# Reading a nanobody interface on calsequestrin-2

The most distinctive residue at this site was a helical lysine, flanked by a second lysine and a leucine, offering both a positive charge and a long hydrocarbon stem. It belonged to the target, human calsequestrin-2, the calcium storage protein of heart muscle.

Target sequence: LNFPTYDGKDRVVSLSEKNFKQVLKKYDLLCLYYHEPVSSDKVTQKQFQLKEIVLELVAQVLEHKAIGFVMVDAKKEAKLAKKLGFDEEGSLYILKGDRTIEFDGEFAADVLVEFLLDLIEDPVEIISSKLEVQAFERIEDYIKLIGFFKSEDSEYYKAFEEAAEHFQPYIKFFATFDKGVAKKLSLKMNEVDFYEPFMDEPIAIPNKPYTEEELVEFVKEHQRPTLRRLRPEEMFETWEDDLNGIHIVAFAEKSDPDGYEFLEILKQVARDNTDNPDLSILWIDPDDFPLLVAYWEKTFKIDLFRPQIGVVNVTDADSVWMEIPDDDDLPTAEELEDWIEDVLSGKIN

Starting nanobody: QVQLQESGGGLVQAGGSLRLSCTTSGFGIDSYAFSWFRQAPGEEREFVGAIAWSGSVQNYADSVKGRFTISRDNAKNTFYLQMNSLKTEDTAVYYCAKSRYRYYDFTPSDYDYWGQGTQVTVSS

The predicted pose of the binder on its target:
């Protein structure tokens, strides 16, 4: 995204018990920053000012959309925060209709703009042409679902749409009403396929037709792919989803030839090991996180723009990285599998 | 089709404990705030406590703070009121109520659905 210079207009509203009902009524989508008390500490004050500027810039970029931007001071408006159900100071909440989303991603203007733009779209994308089928098939790095229904008026489509709202914008939901599209995708009426990232075949969700609750439960049970891309808009939630106190982390810059090749090897390892419930590889493209590169390079003592795979302990952030020689000799799938087995068995770390 | 049904009331001696349940249906249990209210004979309904949509934030009237705990079980669509160290002034009909909004407030008019009530009697 190409961002303008901030024009200096104050678009972010400070909420209080006096105005919150009016503001909440005005917008169907509200971006709310529940911030720590503004203190005299220079570091905390500067961090708040930077986040305030980010929110003002996001509000400027999105001023033509019906999105409200607000702040709640945790100390000055403690009573209001309790009424609104907020319990984590420094958190960003997105209120969409009756849904409250805690934003667990990077607090950056481009990340927030894309996140909010995805949220104002319909929760289900309708596919009705061959070109749209091809576009759907090219999406490999997201969890995605697709169903075939009689029409938008179908109770089964409505259940699917309600389930999609639970996961928007993190998980992609698609539907078709076109018999030709359904045939091309091997979908039967009221059937839903679940696509794990990077896998060759989807899972047909069993026991059709489904309620909203059944669909939501199925997706929650399949929320940890064997290979998953770390995304700025959910990075902290994903990081909190460790297995046995560790993350297996792989850096692969997709736009770089060596990174692209390493990612292809990681995909093969994932396909060959998708039945292992103890394995979830977290793929990080450093191009997605320009603001964190210096911090991670210092913390892990590695070059993020070269193929890397390691294990990180979530308690103390200690890490161990596989030795991969410069420019040559990318590990084979078998070498990666052996290293991963040593990690999972406890021989490494 | 929104329904709320209280249960678990009864007679208990002062200092005792009682656990009330509110079984719900017809709406998303984690989309709205919920509150417990109580009404003693000849008095207006009084706010007892609330649990926010998140399930992690609660608030209580000063008269019950430290003695009463609200919790939620999403799998059972049920809210609970654990009442400890009961006093005779806790004697009332207890109601669970769904907020009209995703936030709670202390005024009964902010609640659009109510249970039938369950009697709690605390004897000395």
């Amino acid at each position: 995204l190409n961002f303008p210079t901030y024009d200096g207009k104050d678009r972010v509203v400070s909420l209080s018990e006096k105005n919150f009902k009016q503001v909440l009524k005005k917008y169907d989508l509200l971006c709310l920053y529940y911030h720590e008390p503004v203190s005299s500490d220079k570091v905390t004050q500067k961090q708040f000012q930077l986040k305030e500027i980010v929110l003002e810039l996001v509000a400027q970029v999105l001023e033509h959309k019906a999105i409200g931007f607000v702040m709640v001071d945790a100390k000055k408006e403690a009573k209001l925060a309790k009424k609104l159900g907020f319990d984590e100071e420094g958190s960003l909440y997105i209120l969409k209709g009756d849904r409250t989303i805690e934003f667990d991603g990077e607090f950056a203007a481009d990340v927030l703009v894309e996140f909010l733009l995805d949220l104002i779209e319909d929760p289900v994308e309708i596919i009705s042409s061959k070109l749209e089928v091809q576009a759907f098939e090219r999406i490999e790095d997201y969890i995605k679902l697709i169903g075939f229904f009689k029409s938008e008026d179908s109770e089964y489509y409505k259940a699917f749409e309600e389930a999609a709202e639970h996961f928007q914008p993190y998980i992609k939901f698609f539907a078709t009403f076109d018999k030709g599209v359904a045939k091309k995708l091997s979908l039967k009426m009221n059937e839903v396929d679940f696509y794990e990232p990077f896998m060759d075949e989807p899972i047909a969700i069993p026991n059709k037709p489904y309620t909203e609750e059944e669909l939501v439960e199925f997706v929650k049970e399949h929320q940890r792919p064997t290979l998953r891309r770390l995304r700025p808009e959910e990075m902290f939630e994903t990081w909190e989803d460790d297995l046995n106190g560790i993350h297996i982390v792989a850096f692969a810059e997709k736009s770089d030839p060596d990174g692209y090749e390493f990612l292809e090897i990681l995909k093969q390892v994932a396909r060959d090991n998708t039945d292992n419930p103890d394995l979830s590889i977290l793929w990080i493209d450093p191009d997605d996180f320009p603001l964190l590169v210096a911090y991670w390079e210092k913390t892990f003592k590695i070059d993020l723009f070269r193929p890397q795979i390691g294990v990180v302990n979530v308690t103390d952030a200690d890490s161990v990285w596989m030795e991969i020689p410069d420019d040559d000799d990318l590990p084979t799938a078998e070498e990666l599998e052996d290293w991963i087995e040593d990690v999972l068995s406890g021989k490494i770390n | 089709q929104v329904q709320l049904q209280e249960s678990g009331g009864g007679l208990v001696q002062a200092g005792g404990s009682l656990r009330l349940s509110c079984t719900t249906s017809g709406f998303g249990i984690d989309s709205y705030a919920f509150s417990w209210f109580r009404q003693a004979p000849g008095e207006e309904r009084e706010f007892v406590g609330a649990i926010a949509w998140s399930g992690s934030v609660q608030n209580y009237a000063d008269s019950v703070k430290g003695r009463f705990t609200i919790s939620r079980d999403n799998a059972k669509n049920t809210f609970y009121l654990q009442m400890n160290s009961l006093k005779t002034e806790d004697t009332a009909v207890y109601y669970c109520a769904k907020s009209r909004y995703r936030y709670y407030d202390f005024t009964p008019s902010d609640y659009d659905y109510w249970g039938q009530g369950t009697q709690v009697t605390v004897s000395s």

All structures here were modelled, so read every effect on binding as a prediction rather than a measurement. Numbering runs sequentially along each chain, without an antibody scheme.

## The CDR2 and CDR1 loops

The first variant carried W53L in CDR2, where the tryptophan's contacts were unknown because the starting nanobody could not be placed reliably. Should this mutation be adopted, the prediction said, the target would be held more weakly. The leucine variant had no dependable pose either, so contacts could not explain the drop. The start remained the current lead.

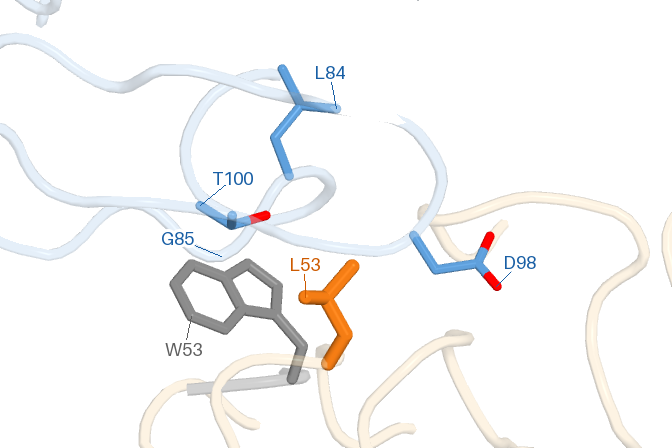
W53L with target L84, G85, D98 and T100, showing the old side chain in gray, the new in orange and target residues in blue. Dashes in these pictures mark polar contacts in a single prediction; some don't hold up in repeat predictions, and the text doesn't count them.

Next came G28K, at a CDR1 glycine whose contacts were equally uncertain. Through this mutation, predicted affinity rose sharply, and the variant became the current lead. The nanobody now had a defined pose, with K28 forming a salt bridge to E212 on a target helix. Supplying that acid with a long, positive partner probably helped anchor the loop.

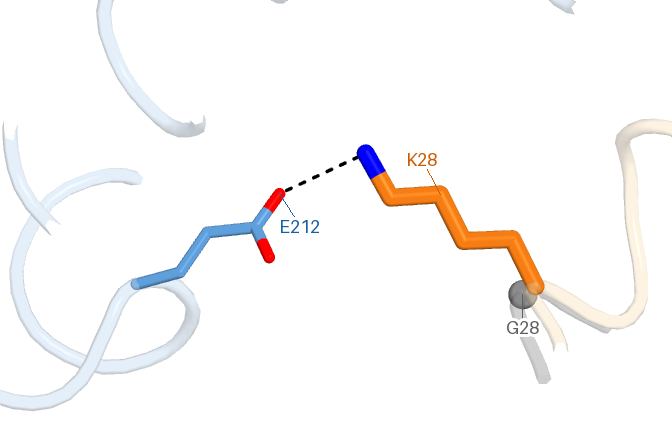
G28K with target E212.

## CDR3 and the helical lysines

F106H replaced a CDR3 phenylalanine that rested against target K83. For this variant, computed affinity fell relative to the current lead. Histidine found no lasting contact, and although binder W53 gained target F86, binder Y32, R102 and Y104 each lost an interaction. The smaller, more polar ring presumably covered the lysine's stem less well.

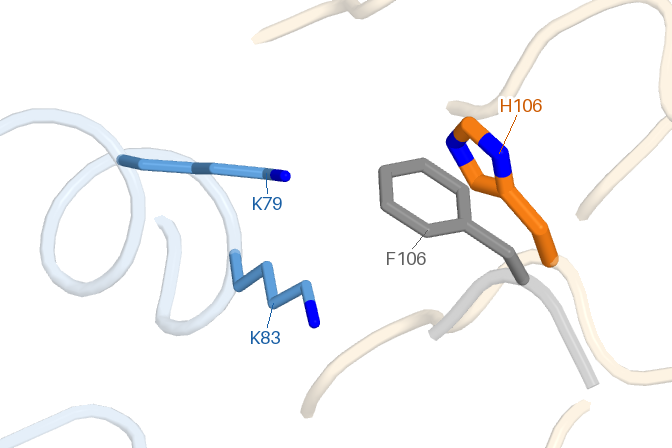
F106H with target K79 and K83.

D105A removed the neighbouring aspartate, which formed salt bridges with target K21 and K83. With alanine there, the binder was predicted to hold the target far less firmly. No reliable pose remained, suggesting that an acid linking these two lysines helped fix the whole nanobody in place.

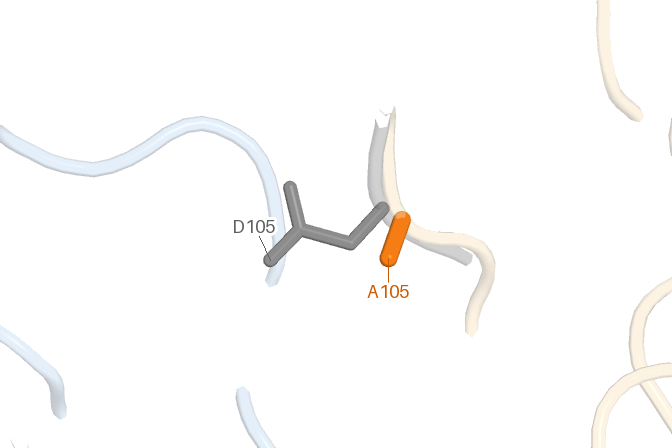
D105A, with the earlier binder laid onto the new pose.

F106Y added a hydroxyl to the ring lying against target K83. For the binder carrying it, modelled association was favored over the current lead, so Y106 was kept alongside K28. Tyrosine leaned on the same lysine, consistent with a large aromatic ring suiting this spot, but the contacts did not explain its advantage over phenylalanine.

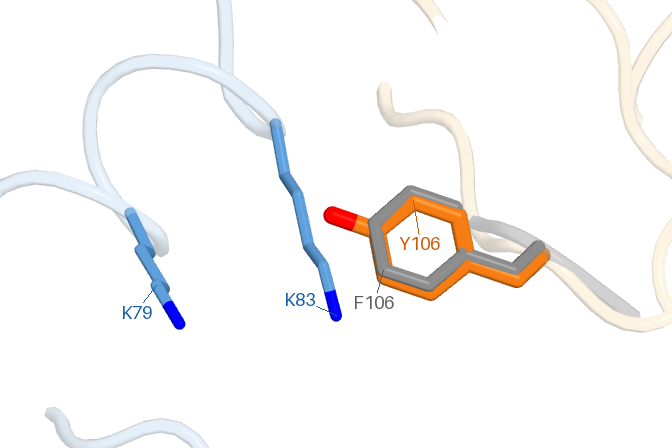
F106Y with target K79 and K83.

## Across the three loops

K28N+R102H+Y104E altered CDR1 and CDR3 together. Binder K28 had paired with target E212, while R102 lay against target L95 and hydrogen-bonded to T100 and the backbone of G97 and R99. Binder Y104 covered target K82 and K83, sharing a backbone hydrogen bond with the latter. Should the set be adopted, the target was expected to be held more weakly.

N28 hydrogen-bonded to target E212 and touched V216, and H102 kept the backbone bonds but lost the bond to target T100. E104 only grazed target K83. Despite new CDR1 hydrogen bonds, the salt bridges from binder D105 to target K83 and binder D110 to target K21 disappeared. Lost charge pairing may have outweighed the gains, though no single mutation could be blamed.

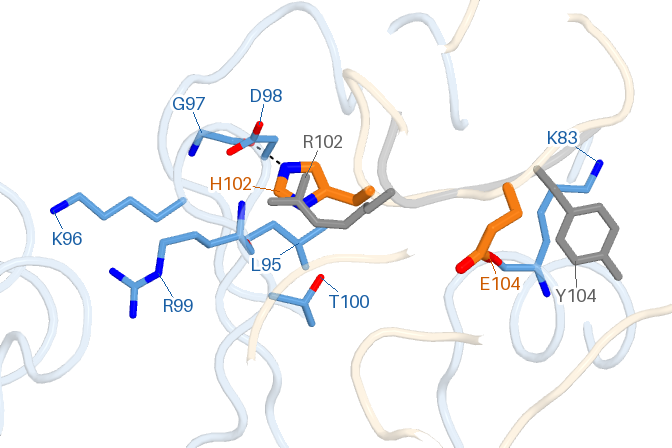
R102H+Y104E with target K83 and the stretch from L95 to T100.

In W53N+S56H+Y106Q, the outgoing tryptophan had hydrogen-bonded to the backbone of target L84 and rested on T100. The serine had bonded to target D87, and the tyrosine had covered target K83. Predicted affinity for this variant fell far below that of the current lead. It had no trustworthy pose. Losing two aromatic surfaces was a plausible cause, but the three effects could not be separated.

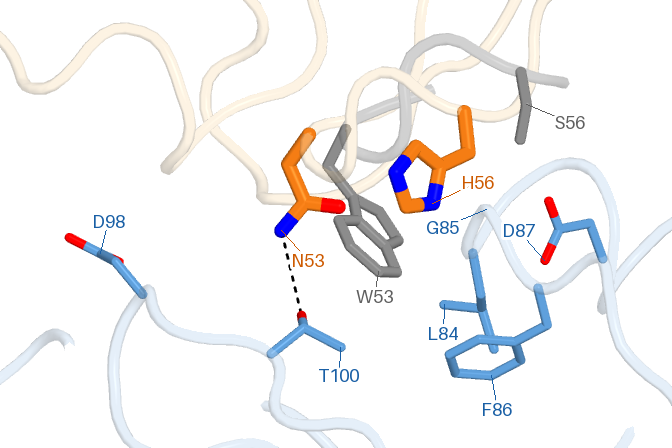
W53N+S56H with target L84, G85, F86, D87, D98 and T100.

A52D+Y106D put acids in place of a CDR2 alanine that brushed target K82 and G85, and the tyrosine on target K83. With both, the modelled binder held the target much less firmly. It could no longer be placed with confidence. Nearby lysines evidently did not guarantee a welcome for aspartate, which may have sacrificed ring packing or buried a charge without a partner.

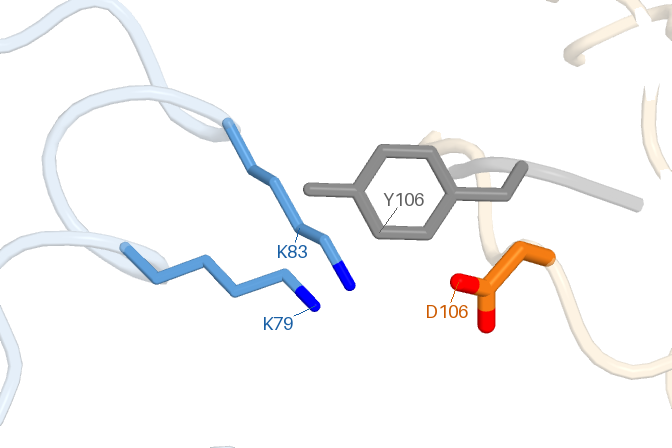
Y106D with target K79 and K83.

A52S+Q58T+N59D+D110E changed that alanine again, along with Q58, which had no stable contact, and N59, which skimmed target K82. In CDR3, D110 had paired with target K21. For the binder carrying all four, predicted association was favored over the current lead, and the set was carried forward.

D59 now pressed against target K82 and formed a salt bridge with it, while E110 preserved the bridge to target K21. S52 and T58 made only glancing contacts, and binder W53 gained packing on target Y93. The new charge pair offered a reasonable explanation, but no variant tested it alone.

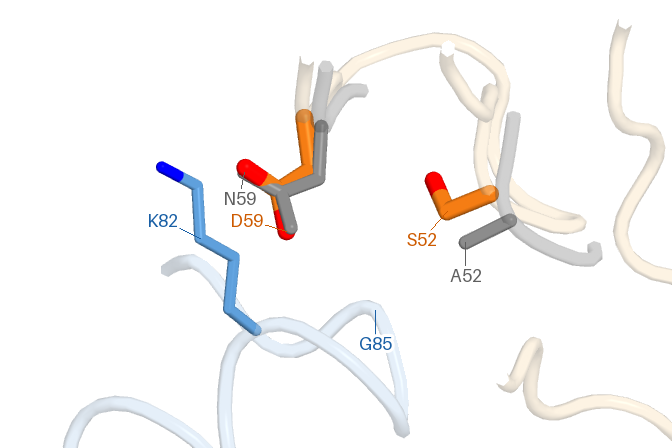
N59D+A52S with target K82 and G85.

## CDR1 and the target's D98 loop

S31N replaced a CDR1 serine that sat against target D98 and hydrogen-bonded to its backbone. Through this change, computed affinity fell. Asparagine touched target D98 and R99 without that bond, while binder W53 lost target Y93 and binder V57 lost target D87. The cost may therefore have come partly from disturbing CDR2.

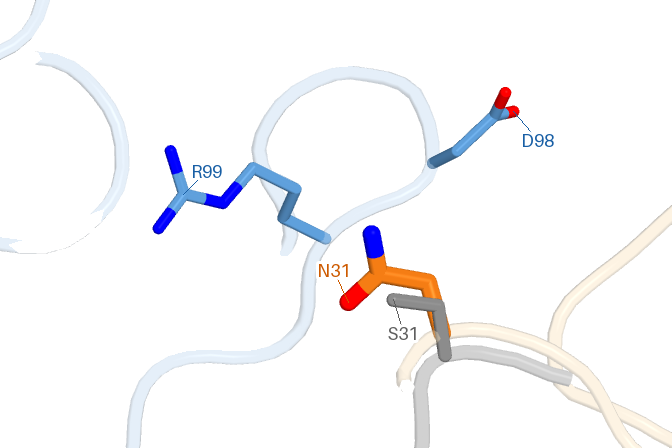
S31N with target D98 and R99.

S31Q put a longer amide in place of the same serine beside target D98. For this variant, predicted affinity stayed about level, and the current lead was retained. Glutamine also lay against D98 without the hydrogen bond, but the CDR2 contacts survived, suggesting that the serine's bond itself was dispensable.

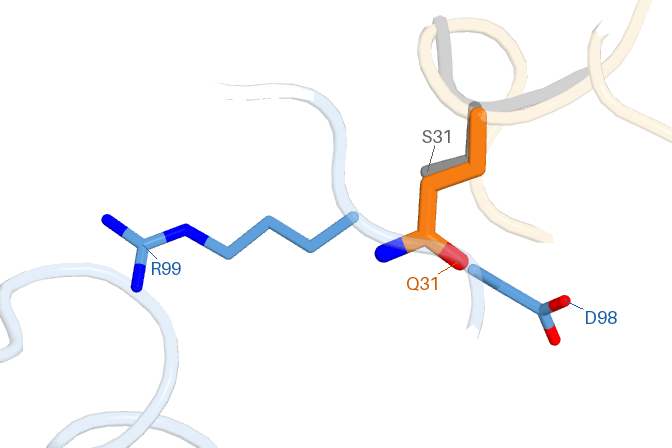
S31Q with target D98 and R99.

S31R exchanged that serine, still bonded to target D98, for arginine. With it, the binder was predicted to hold the target more firmly, and this became the current lead. R31 lay along target D98 and R99 and formed a salt bridge with the aspartate. That attraction apparently outweighed any repulsion from the target's nearby R99.

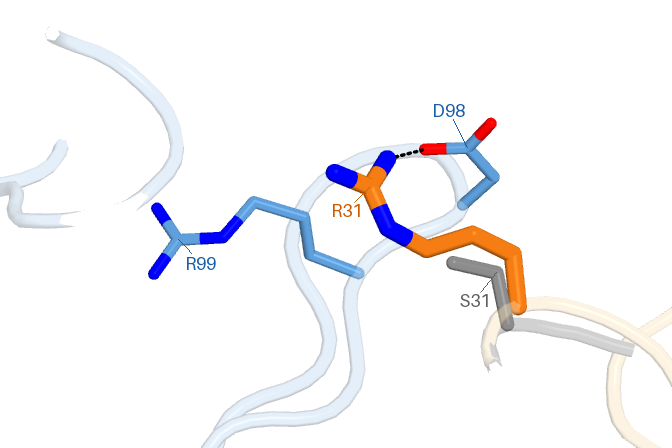
S31R with target D98 and R99.

## Around target K83 and L84

D105F substituted an aromatic ring for the aspartate bridging target K21 and K83. For this binder, modelled association was strongly disfavored relative to the current lead. As with alanine, no credible pose emerged. Since small and large nonpolar residues fared alike, the missing carboxylate was the likeliest cause.

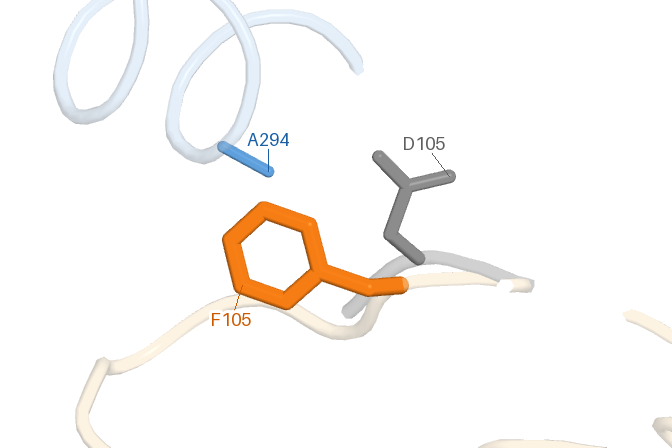
D105F with target A294, the earlier binder laid onto the new pose.

W53L was then tried in the current lead, where the tryptophan contacted target strand residues Y93 and T100 and bonded to the backbone of L84. Should leucine be adopted here, the target was expected to be held far more weakly. L53 scarcely reached T100, and despite some new packing elsewhere, binder D105 and Y106 lost their hold on target K83. Leucine lacks both the broad ring and the NH donor of tryptophan, which probably explained the loss and fitted its earlier result.

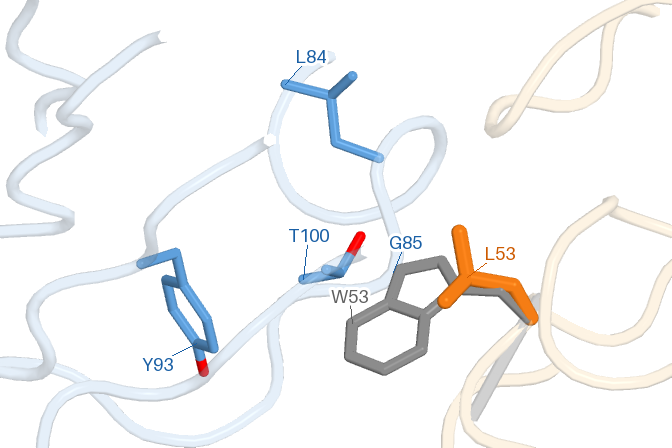
W53L with target L84, G85, Y93 and T100.

## The whole interface

The best design carried G28K+S31R+A52S+Q58T+N59D+F106Y+D110E. It had a confidently modelled interface and was predicted to bind far better than the start.

Final nanobody: QVQLQESGGGLVQAGGSLRLSCTTSGFKIDRYAFSWFRQAPGEEREFVGAISWSGSVTDYADSVKGRFTISRDNAKNTFYLQMNSLKTEDTAVYYCAKSRYRYYDYTPSEYDYWGQGTQVTVSS

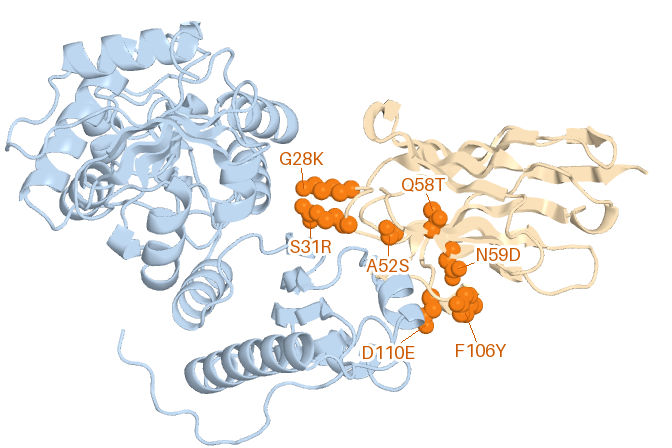
The final complex, with the target pale blue, the binder pale orange and side chains differing from the start as orange spheres.

The predictions favored acids and aromatic rings around the target's helical lysines. Binder D105 bridged target K21 and K83, supported by D59 facing target K82 and E110 facing target K21. Binder Y104 and Y106 covered lysine stems, while Y103, never varied, lay against target F20, K21, L24 and L84.

Elsewhere, they favored tryptophan at binder position 53 for packing and a backbone hydrogen bond, and long positive side chains at 28 and 31, opposite target E212 and D98. Binder R102 bonded along the target's G97 to T100 stretch, though it was never tested alone. The predictions argued against nonpolar residues at 105, leucine at 53, asparagine at 31 and histidine at 106, and against combinations that traded interface aromatics for smaller polar or acidic side chains.